Substitutions in a minibinder against a DUF4157 domain-containing protein from Portibacter

Target sequence: MEIARPIFLDSIHWDHIRVNGQNSIAKKFHIAFVSFHSIHFHRGISDPVFIHELVHVWQYEKFGSAYIIRALHAQRTKAGYHYGGELALYDKKRLLEFNFEQMAEIIKDGYLRSGSSSIYNNYIDQLQE

Starting binder sequence: QSKEEKAIAAIAAAIANPDISNKELKKLLRRFYDRASDNDELKKLIKSLLDVLDELDADDDDQ

Computed backbone of the complex, before any changes:
Amino acid sequence: MEIARPIFLDSIHWDHIRVNGQNSIAKKFHIAFVSFHSIHFHRGISDPVFIHELVHVWQYEKFGSAYIIRALHAQRTKAGYHYGGELALYDKKRLLEFNFEQMAEIIKDGYLRSGSSSIYNNYIDQLQE
Amino acid sequence: QSKEEKAIAAIAAAIANPDISNKELKKLLRRFYDRASDNDELKKLIKSLLDVLDELDADDDDQ
């Protein structure tokens, strides 16, 4: 929770988030996933993966249950999670121009850069808009 | 956890599972649609998910 607050600030309702670290489906398929405000995994979740999943909570708060539809489409396209690096970030300029899995990867990669990249910081700032 | 919340979690997990085929995912979604009873919001969501999968299958057929 604390590692994510500088990124999301007040853009999500922190008190609504539920964490299920003992989800049997997550165990069976070795995945983490989000259902609305609930984050599901088994045993542990790395900080970067947790940031990625929190973007799906943000998407739910902005778009309602429709975020699931967008995530399905993103996961089933050939591009998938690959947003094209910094060149794509300069080209599109807006977080919402990326698919919903690419958005989560962009924010995660901004986190991994620890605030050292102005272009990633610009995308992180867009969570507040 | 409500019955609706359990269904949404199962659907979200299936979507996130890289090993599930679109065909298997459609079967699961149809089963949840039938179980949704009078939950029109859940049915609408499931219908939209099935429409996405149908659209993706049509794109594959254009090869």
């Amino acid at each position: 929770m604390e590692i994510a607050r500088p990124i999301f600030l007040d853009s999500i309702h922190w008190d609504h988030i539920r964490v299920n670290g003992q989800n049997s489906i997550a165990k069976k398929f070795h995945i983490a996933f989000v259902s609305f405000h609930s984050i599901h995994f088994h045993r542990g979740i790395s900080d970067p993966v947790f940031i990625h999943e929190l973007v799906h909570v943000w998407q739910y708060e902005k778009f309602g249950s429709a975020y699931i539809i967008r995530a399905l489409h993103a996961q089933r396209t050939k591009a998938g999670y690959h947003y094209g690096g910094e060149l794509a970030l300069y080209d599109k300029k807006r977080l919402l121009e990326f698919n919903f899995e690419q958005m989560a990867e962009i924010i995660k990669d901004g986190y991994l850069r620890s605030g050292s990249s102005s272009i990633y910081n610009n995308y992180i700032d867009q969570l507040q808009e | 956890q409500s019955k609706e919340e359990k269904a949404i979690a199962a659907i979200a997990a299936a979507i996130a599972n890289p090993d599930i085929s679109n065909k298997e995912l459609k079967k699961l979604l149809r089963r949840f649609y039938d179980r949704a009873s009078d939950n029109d919001e859940l049915k609408k969501l499931i219908k939209s998910l099935l429409d996405v999968l149908d659209e993706l299958d049509a794109d594959d057929d254009d090869q």

All structures and effects on binding below were computed predictions, not measurements.

1. The binder was altered by A12->S, and its predicted grip on the target tightened. Serine kept this first-helix position against target F33 and S35 and added a hydrogen bond to the target's V34 backbone, a plausible source of the gain. Binder I15 also gained a backbone hydrogen bond to target R76, while binder L45 left target S65. This variant became the reference.

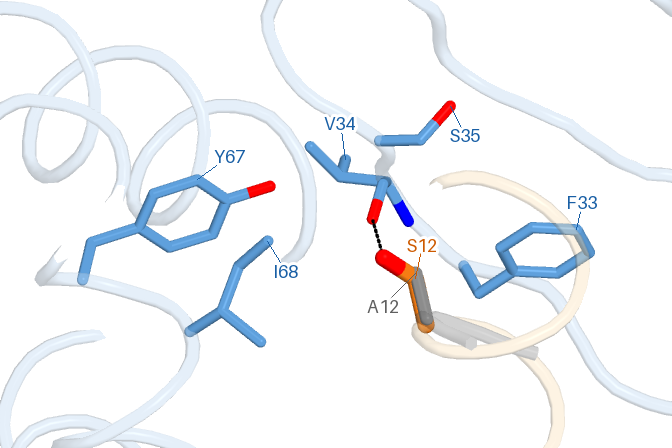
A12->S (old side chain gray, new orange) beside target F33, V34 and S35 (blue). Dashes in these pictures mark polar contacts in a single prediction; the discussion ignores those that don't recur across predictions.

2. The I15->V variant's predicted engagement with the target remained steady. Valine, also in the first helix, preserved the hydrophobic contact with target L72, and the backbone hydrogen bond to target R76 disappeared without evident cost. The reference stood.

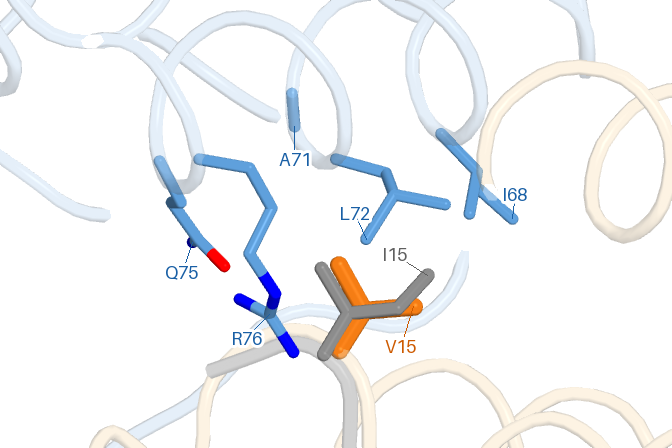
I15->V with target L72, Q75 and R76.

3. A13->G in the first helix was expected to leave affinity intact. Alanine had rested against target I25 and F33, whereas glycine only grazed these and I31. Binder S12 also lost its hydrogen bond, which suggested that bond was dispensable. The reference was unchanged.

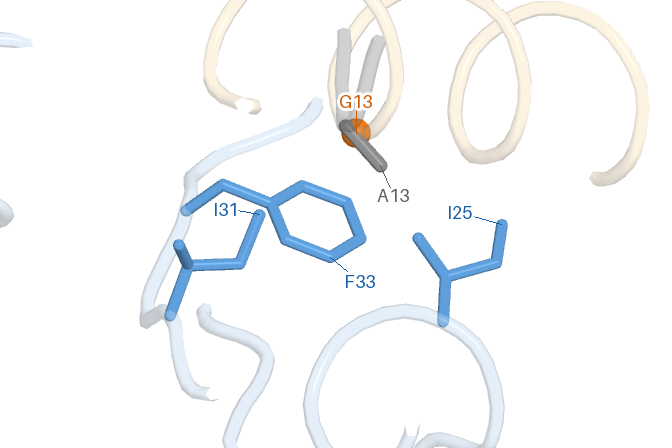
A13->G with target I25, I31 and F33.

4. Predicted affinity after I8->S was sharply reduced. This first-helix isoleucine had bridged target F36 and I68. Serine reached only F36, and binder L45 lost I68 too. A small polar side chain probably left this hydrophobic patch poorly covered, despite a new backbone hydrogen bond from binder I20 to target R76. The substitution was dropped.

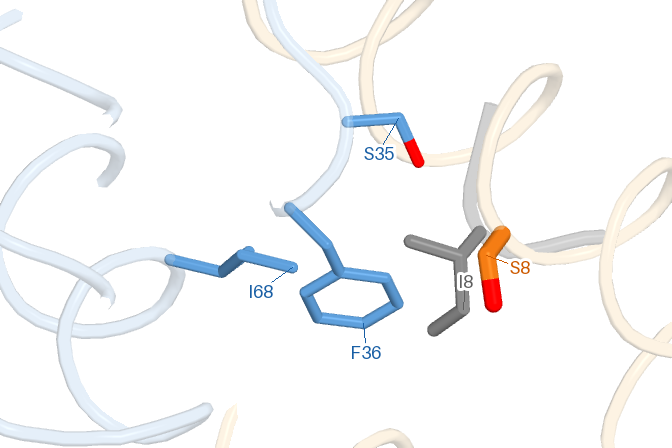
I8->S with target S35, F36 and I68.

5. A13->E was a large predicted impairment. Glutamate still lay against target I25 and F33, while binder I15 lost its hydrogen bond to target R76. Since glycine was tolerated here, the likely problem was bulk or charge against a nonpolar surface. Alanine was retained.

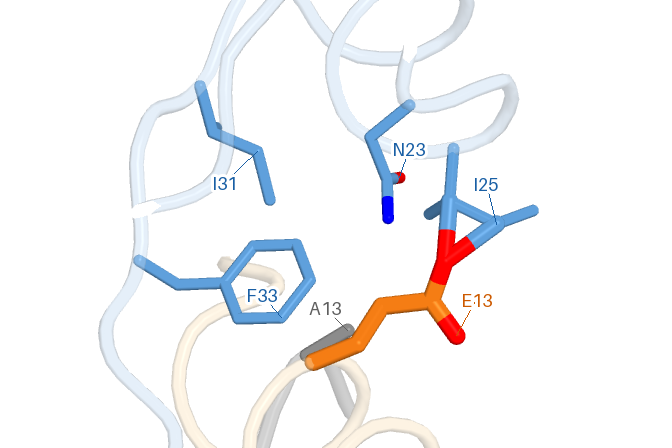
A13->E with target I25, I31 and F33.

6. With A9->G, the binder's modelled grip stayed much as it was. This first-helix alanine had only brushed target F33, S35 and H40, and glycine still brushed the first two. The methyl group apparently contributed little, and the reference stood.

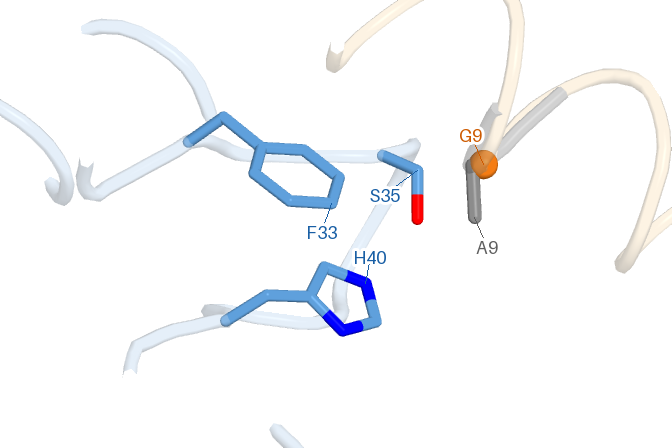
A9->G with target F33, S35 and H40.

7. The S48->G variant's computed engagement held steady. The third-helix serine had leaned on target I69, which glycine scarcely reached, and binder L45 regained target S65. The serine's contact seemed minor, and the reference was unchanged.

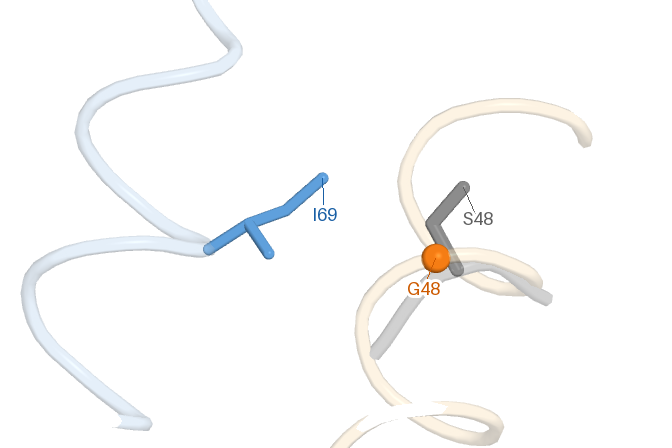
S48->G with target I69.

8. E41->D in the binder's third helix was expected to leave affinity about the same. Neither acidic residue made lasting contact with the target, so shortening the side chain presumably changed little. It was not carried forward.

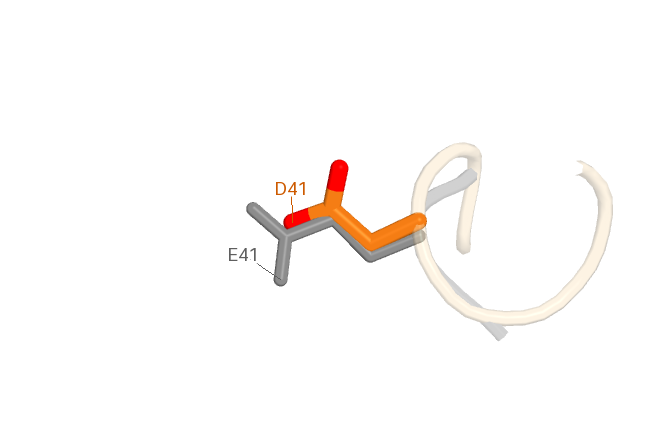
E41->D, with no target residue close enough to draw.

9. Predicted affinity after Q63->N was essentially unchanged. Neither amide at the binder's C-terminus engaged the target consistently. Binder L45 again picked up target S65 without apparent benefit, and the reference stood.

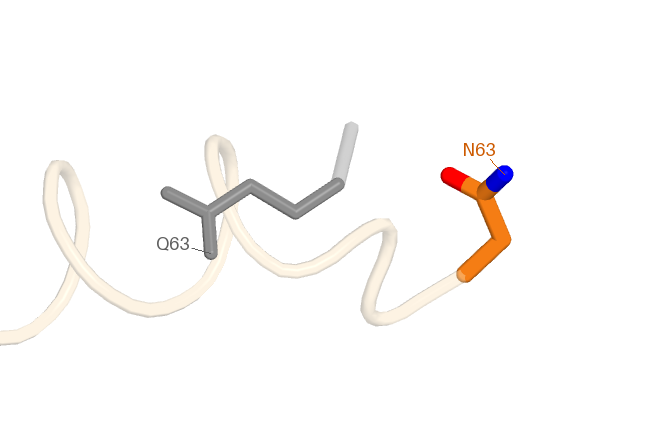
Q63->N, with the old binder laid onto the new pose and no target residue close enough to draw.

10. S12->L was predicted to impair binding severely. Leucine kept target S35 but exchanged F33 and the V34 hydrogen bond for Y67 and I68. Binder I15 gained target Q75, and binder I20 a backbone hydrogen bond to target R76. Leucine was probably too large for a site that accommodated alanine and serine, shifting the helix. Serine was retained.

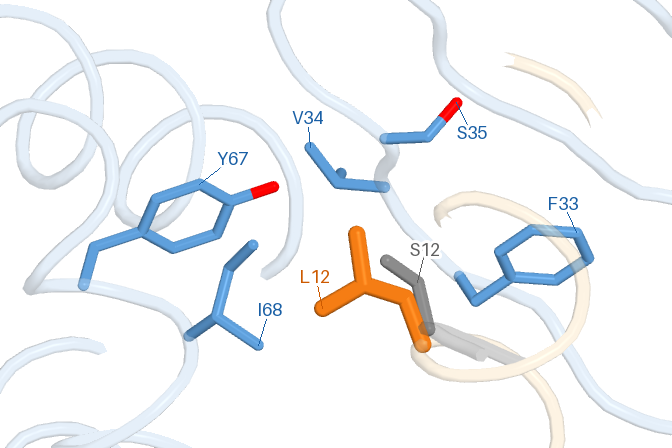
S12->L with target F33, V34, S35, Y67 and I68.

11. The binder was altered by I8->T, and its predicted grip loosened, though less than with serine. Threonine kept target F36 but lost I68. Both it and the backbone of binder A9 hydrogen-bonded to target S35, while binder S12 lost its bond to target V34. The new polar contacts apparently could not replace isoleucine's hydrophobic reach, so I8 stayed.

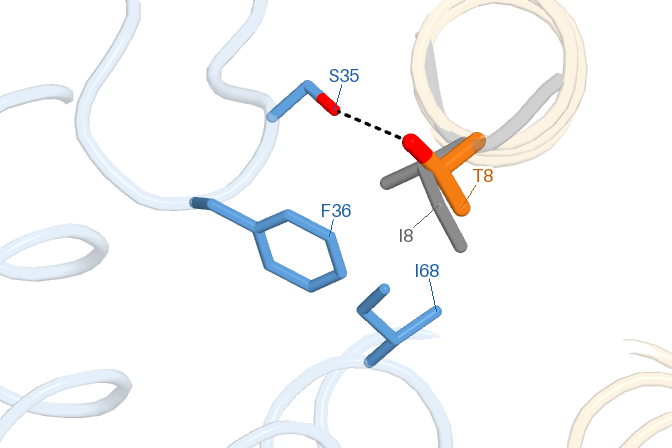
I8->T with target S35, F36 and I68.

12. The L45->Q variant's modelled engagement faded greatly. This third-helix leucine had covered target I68 and I69, whereas glutamine met only S65. Binder I15 also lost its hydrogen bond to target R76. The polar amide was probably a poor partner for the two isoleucines, and it was dropped.

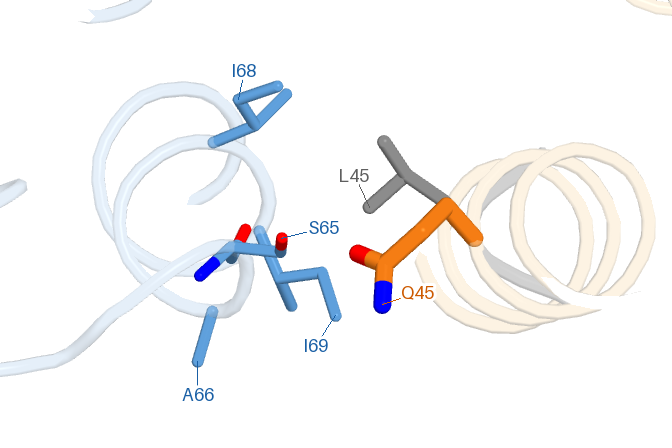
L45->Q with target S65, I68 and I69.

13. I15->T was expected to lower affinity. Threonine still touched target L72, now joined by binder L25, and the backbone hydrogen bond to target R76 passed from binder position 15 to I20. Similarly sized valine had lost that bond harmlessly, so the likelier cause was a hydroxyl beside the target's leucine. Isoleucine was retained.

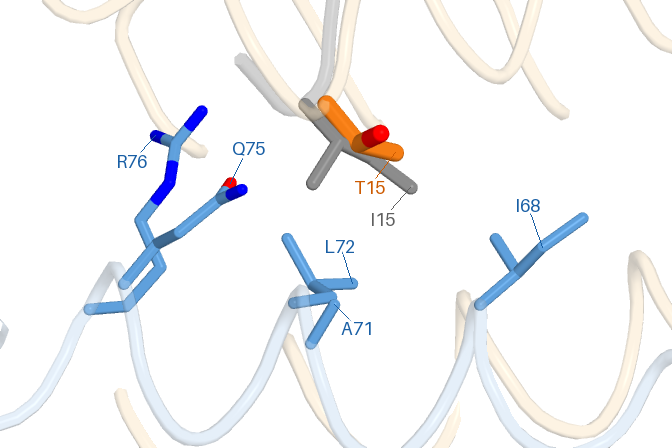
I15->T with target L72, Q75 and R76.

14. Predicted affinity after A9->E was improved. Where alanine had made only glancing contacts, glutamate lay along target F33 and H40 and hydrogen-bonded to target N23. Its length and polar tip probably suited this partly polar site. Binder A13 and I20 both gained target F29, and I20 formed a backbone hydrogen bond to target R76, while binder S12 lost its bond to target V34. This variant, carrying S12 and E9, became the reference.

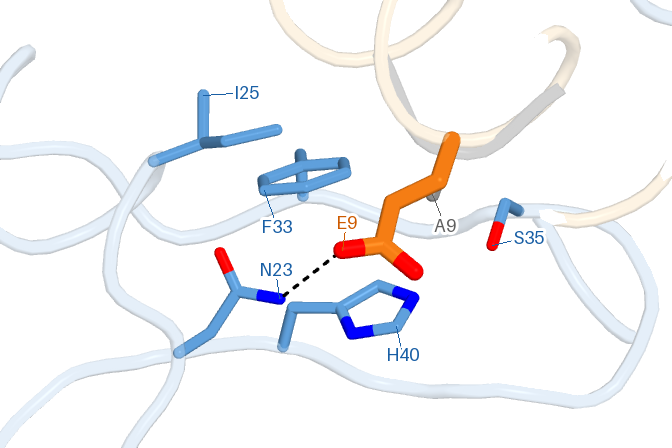
A9->E with target N23, F33 and H40.

15. K6->R was a probable wash for binding. The substitution conserved a positive charge early in the binder's first helix, where neither side chain held any contact with the target. The reference stood.

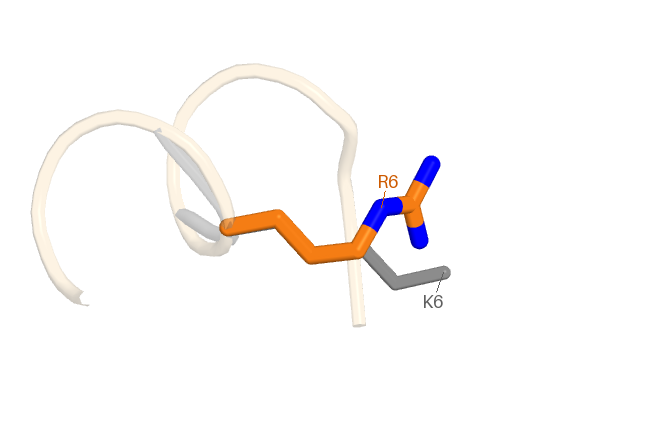
K6->R, with no target residue close enough to draw.

16. With A10->G, the binder's computed grip stayed about the same. Both residues only skimmed target I25 from the first helix, so there seemed to be little to lose. Alanine was retained.

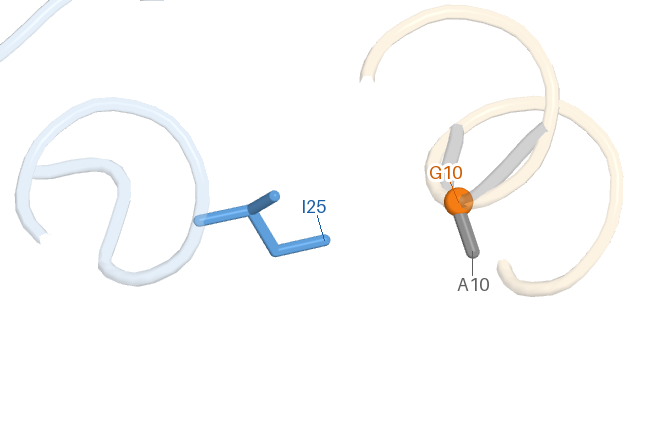
A10->G with target I25.

17. The I20->M variant's predicted engagement remained steady. In the loop after the binder's first helix, methionine reproduced both the contact with target F29 and the backbone hydrogen bond to target R76. Either hydrophobic side chain apparently served, and the reference was unchanged.

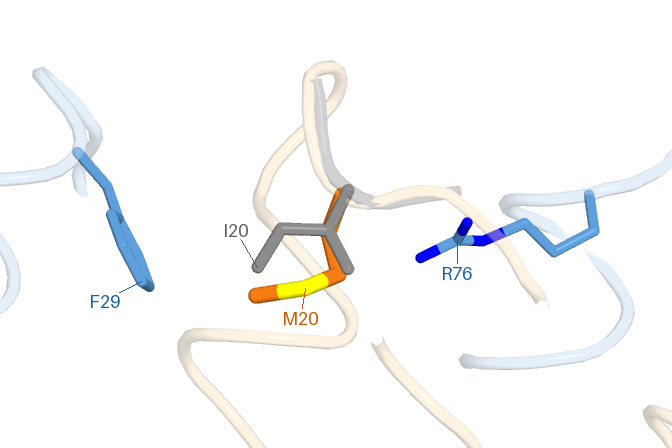
I20->M with target F29 and R76.

18. L56->S was expected to raise affinity. Serine, like leucine, sat against target R76 from the third helix, while binder I20 lost its contacts with target F29 and R76. The contacts did not explain the gain, although a small polar residue may have suited the charged arginine better. This variant became the reference.

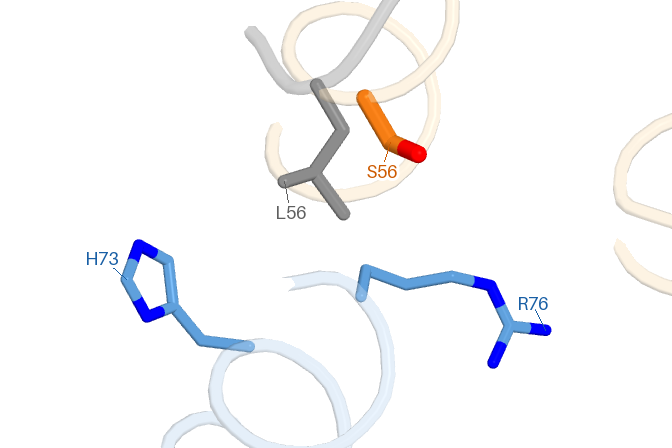
L56->S with target H73 and R76.

The best design was therefore A9->E + A12->S + L56->S. It was predicted to bind far better than the starting binder, and its interface was modelled with confidence.

Final binder sequence: QSKEEKAIEAISAAIANPDISNKELKKLLRRFYDRASDNDELKKLIKSLLDVLDESDADDDDQ

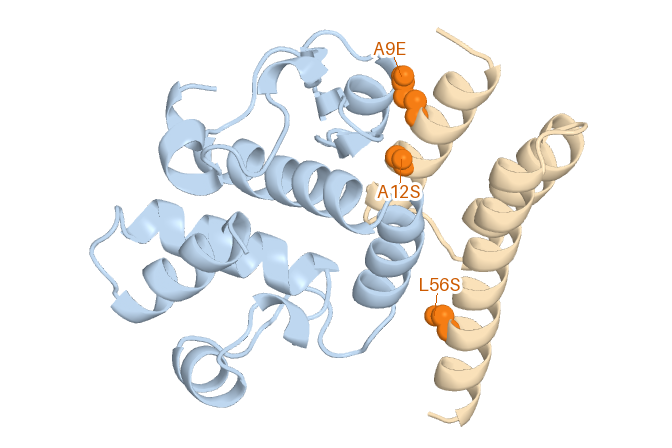
The final complex, with the target pale blue, the binder pale orange and the side chains that differ from the start as orange spheres.

The predictions favored hydrophobic cover for the target's F36, I68, I69 and L72. Binder I8 bridged F36 and I68, binder L45 covered I68 and I69, and isoleucine or valine at binder position 15 met L72. Every polar replacement at these three positions weakened predicted binding. Binder L49, V52 and L53 also lined the target helix and binder N22 hydrogen-bonded to target R76, but none was varied.

Against target F33, the predictions favored small residues at binder positions 12 and 13: serine rather than leucine at 12, and alanine or glycine rather than glutamate at 13. Polar side chains were favored where the target offered polar neighbors, with glutamate at binder position 9 reaching target N23 and H40, and serine at 56 beside target R76. Backbone hydrogen bonds to R76 came and went without tracking the outcome, and the predictions argued against trading hydrophobic cover for extra hydrogen bonds.